Designing a minibinder against a PadR transcription regulator

The target is the transcription regulator PadR N-terminal domain-containing protein from Oscillospiraceae.

Target sequence: MYGRKYILFIMNVRVSMALEKANSMVAQLKRGTLAMLVLYLLQNEDMYGYQIAQTLDERSEGKLRLIENSLYGTVYRLQREGYISSKKEENVARARVFYHLEPSGEVYLAKLIKEYESISEGIRLVIGNPAFSQEEIQ

Starting binder: GTLTEEEYYDAMDVAFEEMLEASPANRDLVDDYVDADDGGDDDRLRTAEARFGRAFRKAFRAYLRRLS

Predicted complex (target, then binder):
């Protein structure tokens, strides 16, 4: 049993770290928005890493399923900047790591949402413009 | 014993934290990975990912042995 999960872990770590960079616009958009989404979920409650990954998958109906360990780079960067903190459970047989949104992270989340809304509106304006349509390409 | 999927991912989270706590050199590896990822340099990213991945797998194996 350990052997199978261990092999999947090894493969997932290597695949996750490499494939997100090499892949599609979808992978780039996920990577570019993951910090915002993590902070968004944490504003309601402290969460484990597994909870964050599961919540993203479930609420997005699979569209934002994290590709294996891609969360670690993001949470590390957010911790390094002081936007979140982590706490490992103590005195338990199977510890978990809780993440917590710090006040500076609340401010940063508001900034990211505003930036995301601005870019999304800009993209919407371009795509809905008839001059950007198939007619313009011809 | 056997771990559920959730326990398996919980163990990875703990191993990651313990890797960071074990030495400044391990934090440097993760810094290099994150900085390379932000910079978009594919060769730098591949090298940093390989180094980070090796350190993480070592920490994870050590933690799993302690659980068994």
């Amino acid at each position: 049993m350990y052997g199978r999960k261990y092999i999947l872990f090894i493969m997932n770590v290597r695949v996750s770290m490499a494939l997100e960079k090499a892949n599609s616009m979808v992978a780039q958009l996920k990577r570019g928005t993951l910090a915002m989404l993590v902070l968004y979920l944490l504003q309601n409650e402290d969460m484990y890493g597994y909870q964050i990954a599961q919540t993203l998958d479930e609420r997005s109906e699979g569209k934002l399923r994290l590709i294996e360990n891609s969360l670690y780079g993001t949470v590390y960067r957010l911790q390094r900047e002081g936007y979140i903190s982590s706490k490992k459970e103590e005195n338990v047989a199977r510890a978990r790591v809780f993440y917590h949104l710090e006040p500076s992270g609340e401010v940063y989340l508001a900034k990211l949402i505003k930036e995301y809304e601005s870019i999304s509106e800009g993209i919407r304006l371009v795509i809905g413009n008839p001059a950007f349509s198939q007619e313009e390409i011809q | 014993g056997t771990l559920t999927e959730e326990e398996y991912y919980d163990a990875m989270d703990v191993a990651f934290e313990e890797m960071l706590e074990a030495s400044p050199a391990n934090r440097d590896l993760v810094d290099d990975y994150v900085d390379a990822d932000d910079g978009g340099d594919d060769d730098r990213l591949r090298t940093a990912e390989a180094r980070f991945g090796r350190a993480f797998r070592k920490a994870f194996r050590a933690y799993l042995r302690r659980l068994s």

All structures and binding outcomes here are predictions, not measurements.

1. Problem: How does the starting binder fare with F16L/D31S/D42L? Solution: This variant is computed to be unfavorable, so the parent sequence stays. In binder helix 1, L16 keeps target Y72 but loses Y76. In helix 2, S31 still hydrogen-bonds to target Y76 but lacks the charge to pair with R80. Loop residue 42 gives up its salt bridge to target K21. Any of these losses could matter.

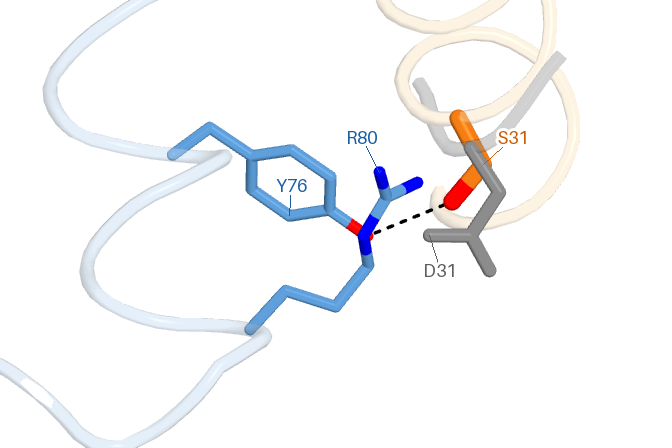
D31S beside target Y76 and R80, with the old side chain gray, the new one orange and target residues blue. The close-ups each come from a single predicted structure, whose polar contacts are dashed; a bond that most other predictions lack is treated as absent in the text.

2. Problem: What follows from D10L/D13E/F56L/R61L? Solution: The result is computed to be strongly unfavorable. In helix 1, the longer E13 trades hydrogen bonds with target Y72 for bonds to the G49 and Y50 backbone. L10 puts a hydrocarbon against charged target R96, where an acid seems better suited. In helix 3, L56 still meets target Y72.

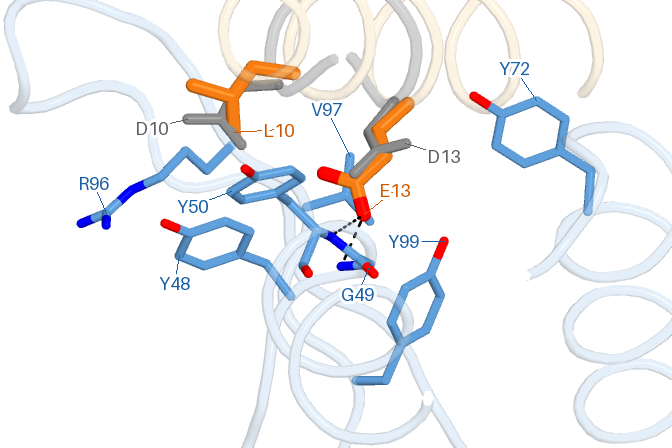
D13E and D10L with target Y48, G49, Y50, Y72 and R96.

3. Problem: What about M12V/D13E/R57Q/R61L? Solution: This combination is computed to be neutral and is not kept. Binder E13 leaves target Y72 and hydrogen-bonds to Y99, while V12 and Q57 release target F9 and I10. Those hydrophobic contacts appear dispensable, and D13E/R61L alone seems unlikely to explain the previous decline.

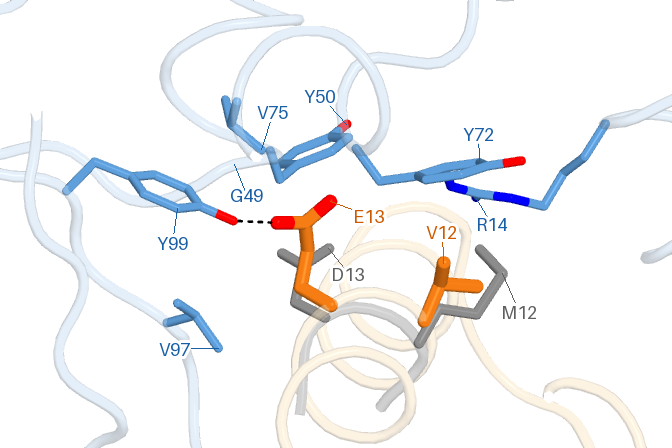
D13E and M12V with target Y72, V75, V97 and Y99.

4. Problem: Does E6R/F16L/V30A help? Solution: It is computed to be unfavorable. In helix 1, R6 still lies against target Y50 but brings a positive charge near R96, a plausible source of repulsion. Binder L16 exchanges target Y76 for V75, while the small A30 in helix 2 retains Y76.

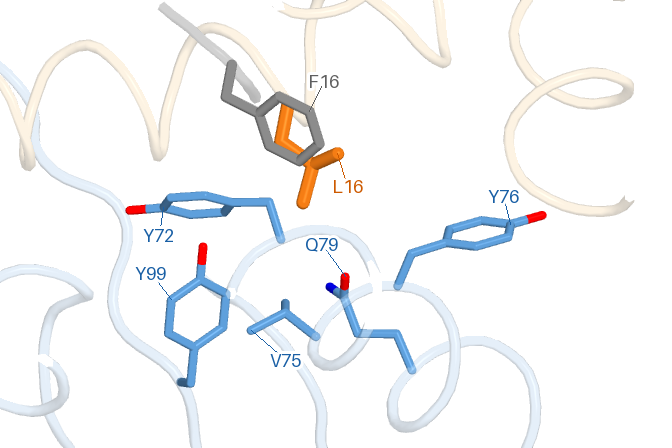
F16L with target Y72, V75 and Y76.

5. Problem: How does L3M/R27D/D38S/D42A compare? Solution: The change is computed to be neutral, and the parent sequence stands. Near the binder's N-terminus, M3 only grazes target Y2. The binder shifts, losing salt bridges from D42 to target K21 and from D35 to R80, but forming one from D10 to R94. These changes may offset each other.

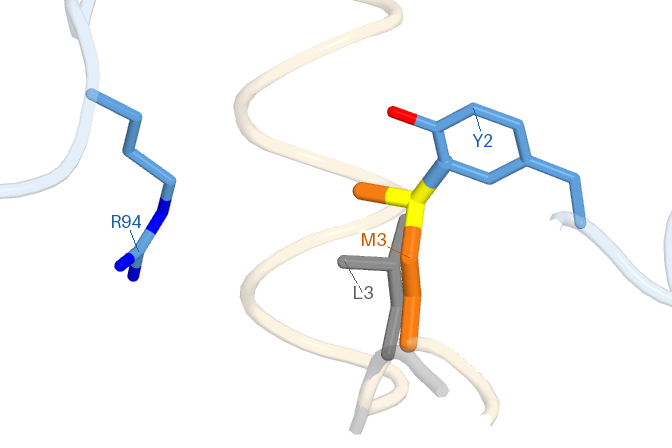
L3M with target Y2 and R94.

6. Problem: What does D13T/D41L do? Solution: The pair is computed to be unfavorable. Binder T13 keeps target V97 but loses the aspartate's hydrogen bonds to Y72. Loop position 41 has no lasting target contact either way, so the uncharged, branched threonine is the likelier cause.

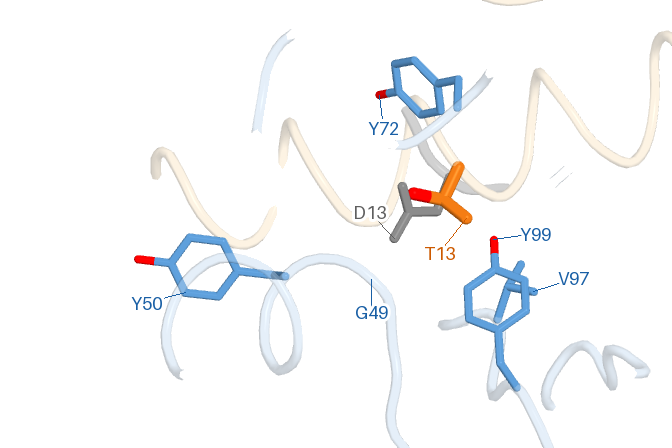
D13T with target Y72, V97 and Y99.

7. Problem: Can the binder take L3Y/F16A/D31Q/Y33L? Solution: These swaps are computed to be strongly unfavorable. No reliable placement emerges, so new contacts cannot be read. In the parent sequence, F16 and D31 both engage target Y76; removing the ring of one and the charge of the other may undermine that patch.

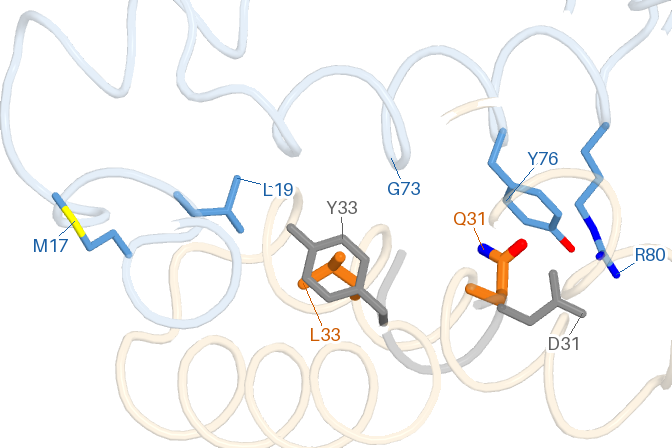
D31Q and Y33L with target G73, Y76 and R80.

8. Problem: What is the effect of E6R/F16L/E49D? Solution: The effect is computed to be strongly unfavorable, with the binder's position left uncertain. R6 may again be repelled by target R96, and shortening E49 in helix 3 could cost its contact with target M17. Neither idea can be confirmed here.

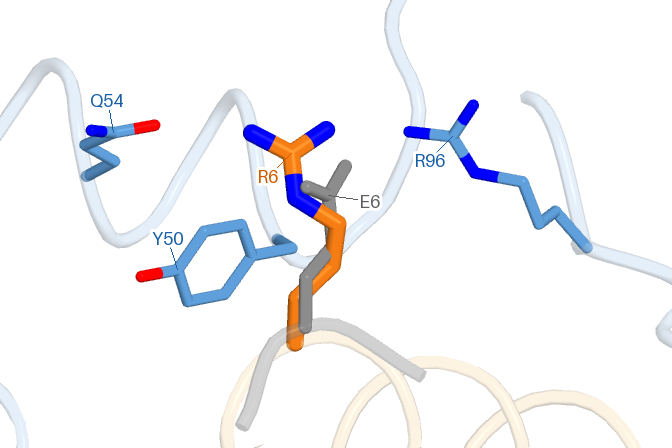
E6R with target Y50, Q54 and R96.

9. Problem: Where does E6H/E18I/Y33F lead? Solution: This variant is computed to be unfavorable. Binder H6 keeps target Y50, and F33 in helix 2 settles against G73. In helix 1, however, I18 cannot maintain the salt bridge to target K88. Removing acids near this basic surface may outweigh the added packing.

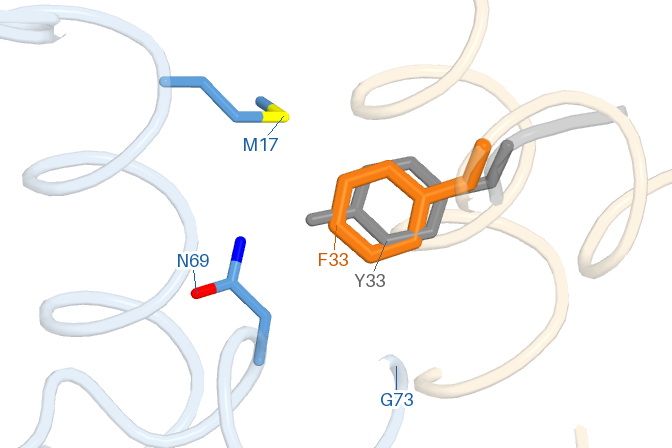
Y33F with target M17, N69 and G73.

10. Problem: How does E6I/F16H perform? Solution: Together these are computed to be strongly unfavorable. Binder I6 stays on target Y50, while H16 holds Y72 but loses Y76. A polar ring may suit this aromatic patch poorly, though the two swaps cannot be separated.

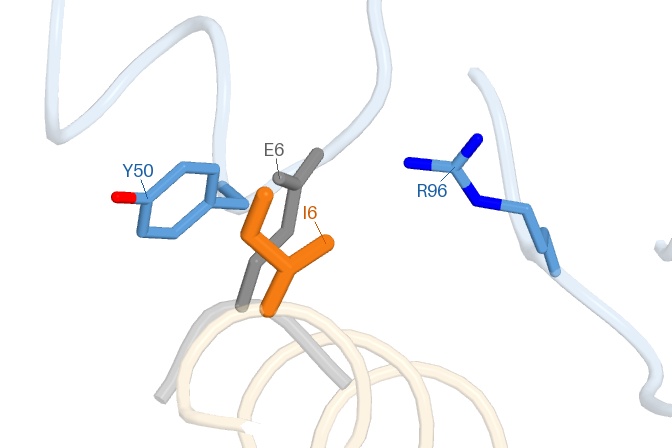
E6I with target Y50 and R96.

11. Problem: What happens with M12L/R46P/R57L? Solution: The variant is computed to be favorable and becomes the parent sequence. In helix 1, residue 12 moves from target F9 to Y72, placing leucine against an aromatic ring. In helix 3, L57 leaves target I10 and P46 has no lasting contact. The new packing may help, but no swap is tested alone.

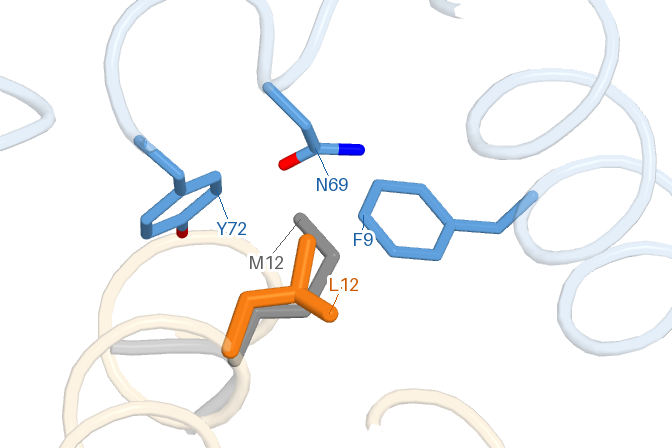
M12L with target F9, N69 and Y72.

12. Problem: What does Y8R/E49D do to the new parent sequence? Solution: It is computed to be neutral and is set aside. In helix 1, residue 8 exchanges packing on target F9 for a salt bridge with E68, and binder D49 hydrogen-bonds to target N69. Binder E5 loses target Y50, perhaps cancelling those gains.

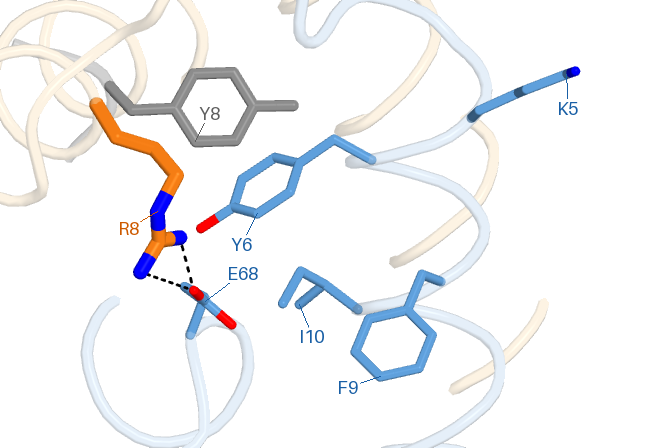
Y8R with target F9 and E68.

13. Problem: How about E6T/D13S/E17S in helix 1? Solution: This set is also computed to be neutral and is not adopted. Binder S13 preserves hydrogen bonding to target Y72, suggesting that a small polar group can suffice. Yet T6 loses a salt bridge to target R96, and S17 leaves S86 and V97; the contacts do not explain why this costs so little.

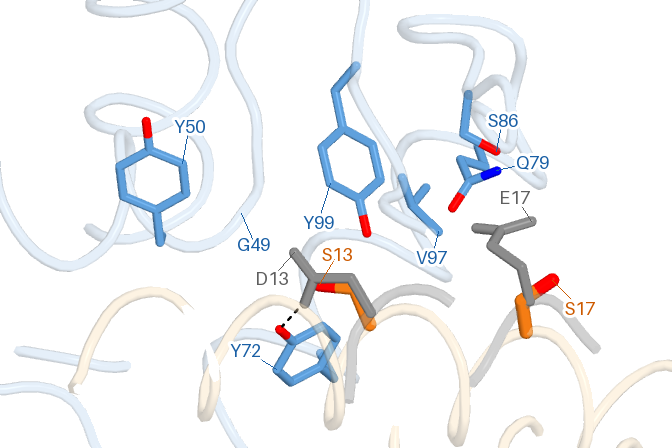
D13S and E17S with target Y72, S86 and V97.

14. Problem: What comes of Y8R/D42L? Solution: This pair is computed to be favorable and is carried forward. Binder R8 again pairs with acidic target E68, and loop residue 42 packs against N23 instead of hydrogen-bonding to it. Binder Y9 gains target G49 and Y72, and L45 reaches R31. Since each swap has appeared without benefit, the combination may matter.

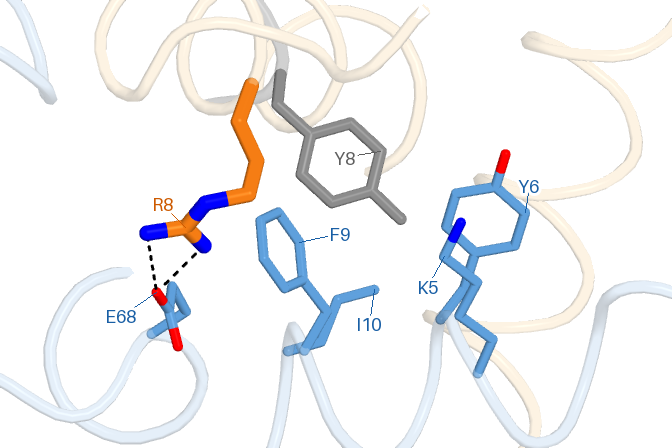
Y8R with target F9, I10 and E68.

15. Problem: How does E5A/F16H/E17H/L45A compare with that parent sequence? Solution: It is computed to be strongly unfavorable. Binder A5 and H17 forfeit salt bridges to target R65 and K88, A45 releases R31, and H16 again misses Y76. Binder Y9 also loses target Y72. The damage is probably spread across the interface.

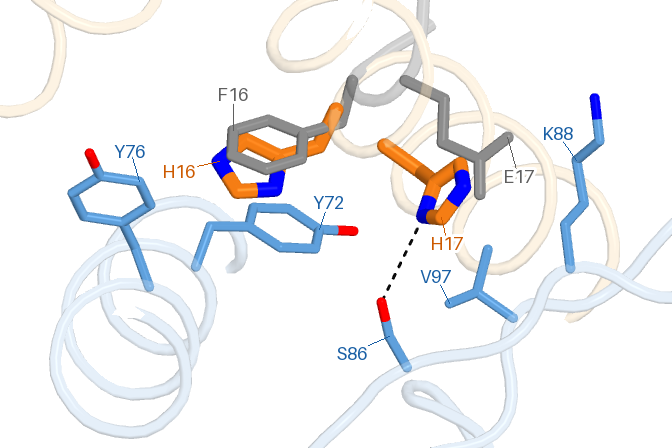
E17H and F16H with target Y72, Y76, S86, K88 and V97.

16. Problem: What results from E5L/L12F/V30M/D38N? Solution: The outcome is computed to be strongly unfavorable. The binder shifts, with the bulkier F12 leaving target E68 and Y72 for N69 while M30 extends to Y72. Binder L5 and N38 cannot form the salt bridges to target R65 and R77. Crowding and lost charge pairing may both contribute.

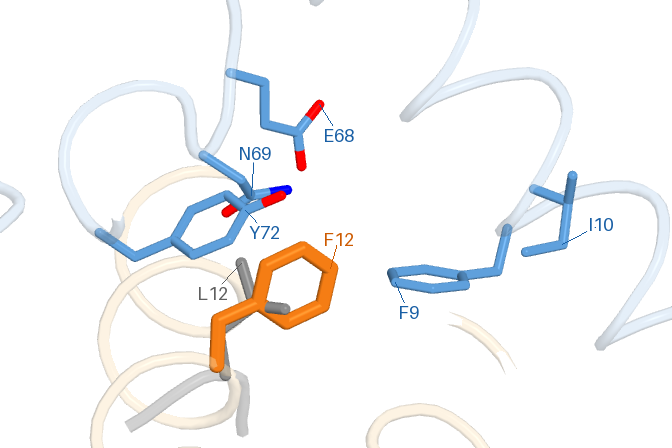
L12F with target E68, N69 and Y72.

17. Problem: What does F16L/E17I/V30A/S68Q bring? Solution: It is computed to be favorable and is kept. Binder L16 lies against target Y72 and V75, and I17 gives up the K88 salt bridge while offering a hydrophobic partner to V97. Binder A30 retains target Y76, D13 gains hydrogen bonds to Y99 and the G49 backbone, and terminal Q68 stays clear. F16L/V30A fared worse alongside E6R in variant 4, so its value seems to depend on the surrounding sequence.

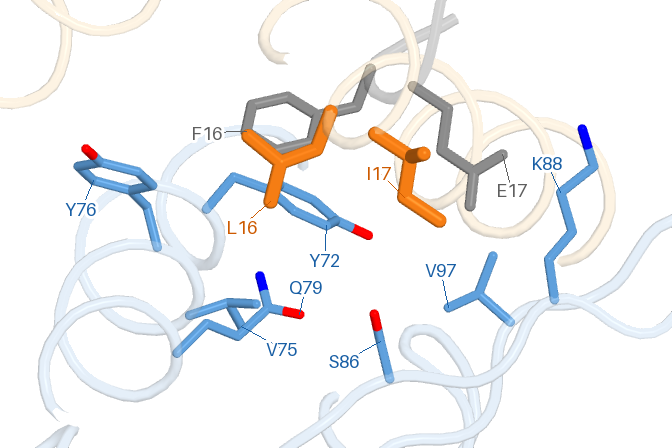
F16L and E17I with target Y72, V75, Y76, K88 and V97.

Variant 17 is the best overall, carrying Y8R/M12L/F16L/E17I/V30A/D42L/R46P/R57L/S68Q. It is predicted to bind far better than the starting design, with a confidently modelled interface.

Final binder: GTLTEEERYDALDVALIEMLEASPANRDLADDYVDADDGGDLDRLPTAEARFGRAFLKAFRAYLRRLQ

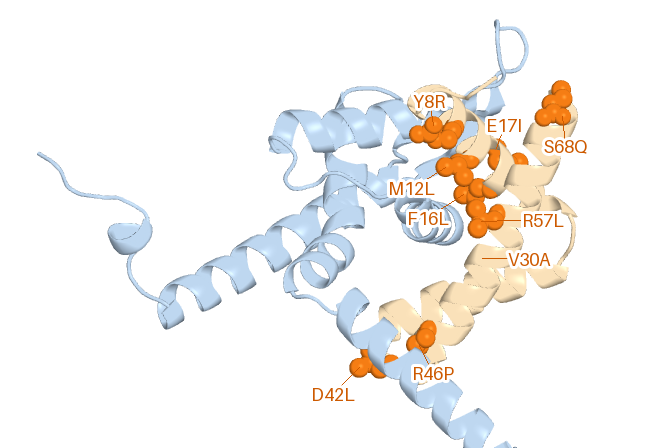
The final complex, with the target pale blue, the binder pale orange and side chains that differ from the start as orange spheres.

The predictions favor a hydrophobic core around target Y72, V75, Y76 and V97. Binder helix 1 supplies Y9, L12, L16, I17 and L20, supported by A30 and V34 in helix 2 and F56 in helix 3. Within this core, position 13 suits a hydrogen-bonding residue: aspartate reaches target G49, Y72 and Y99, and serine appears tolerated.

Around the core, they favor complementary charges: binder E6 and D10 for target R96, D31 and D35 for R80, D38 for R77, and R8 for E68. They argue against arginine at binder position 6, phenylalanine at 12, threonine at 13, histidine or alanine at 16, and loss of the acid at 31. Every swap was tested alongside others, so these preferences remain inferences.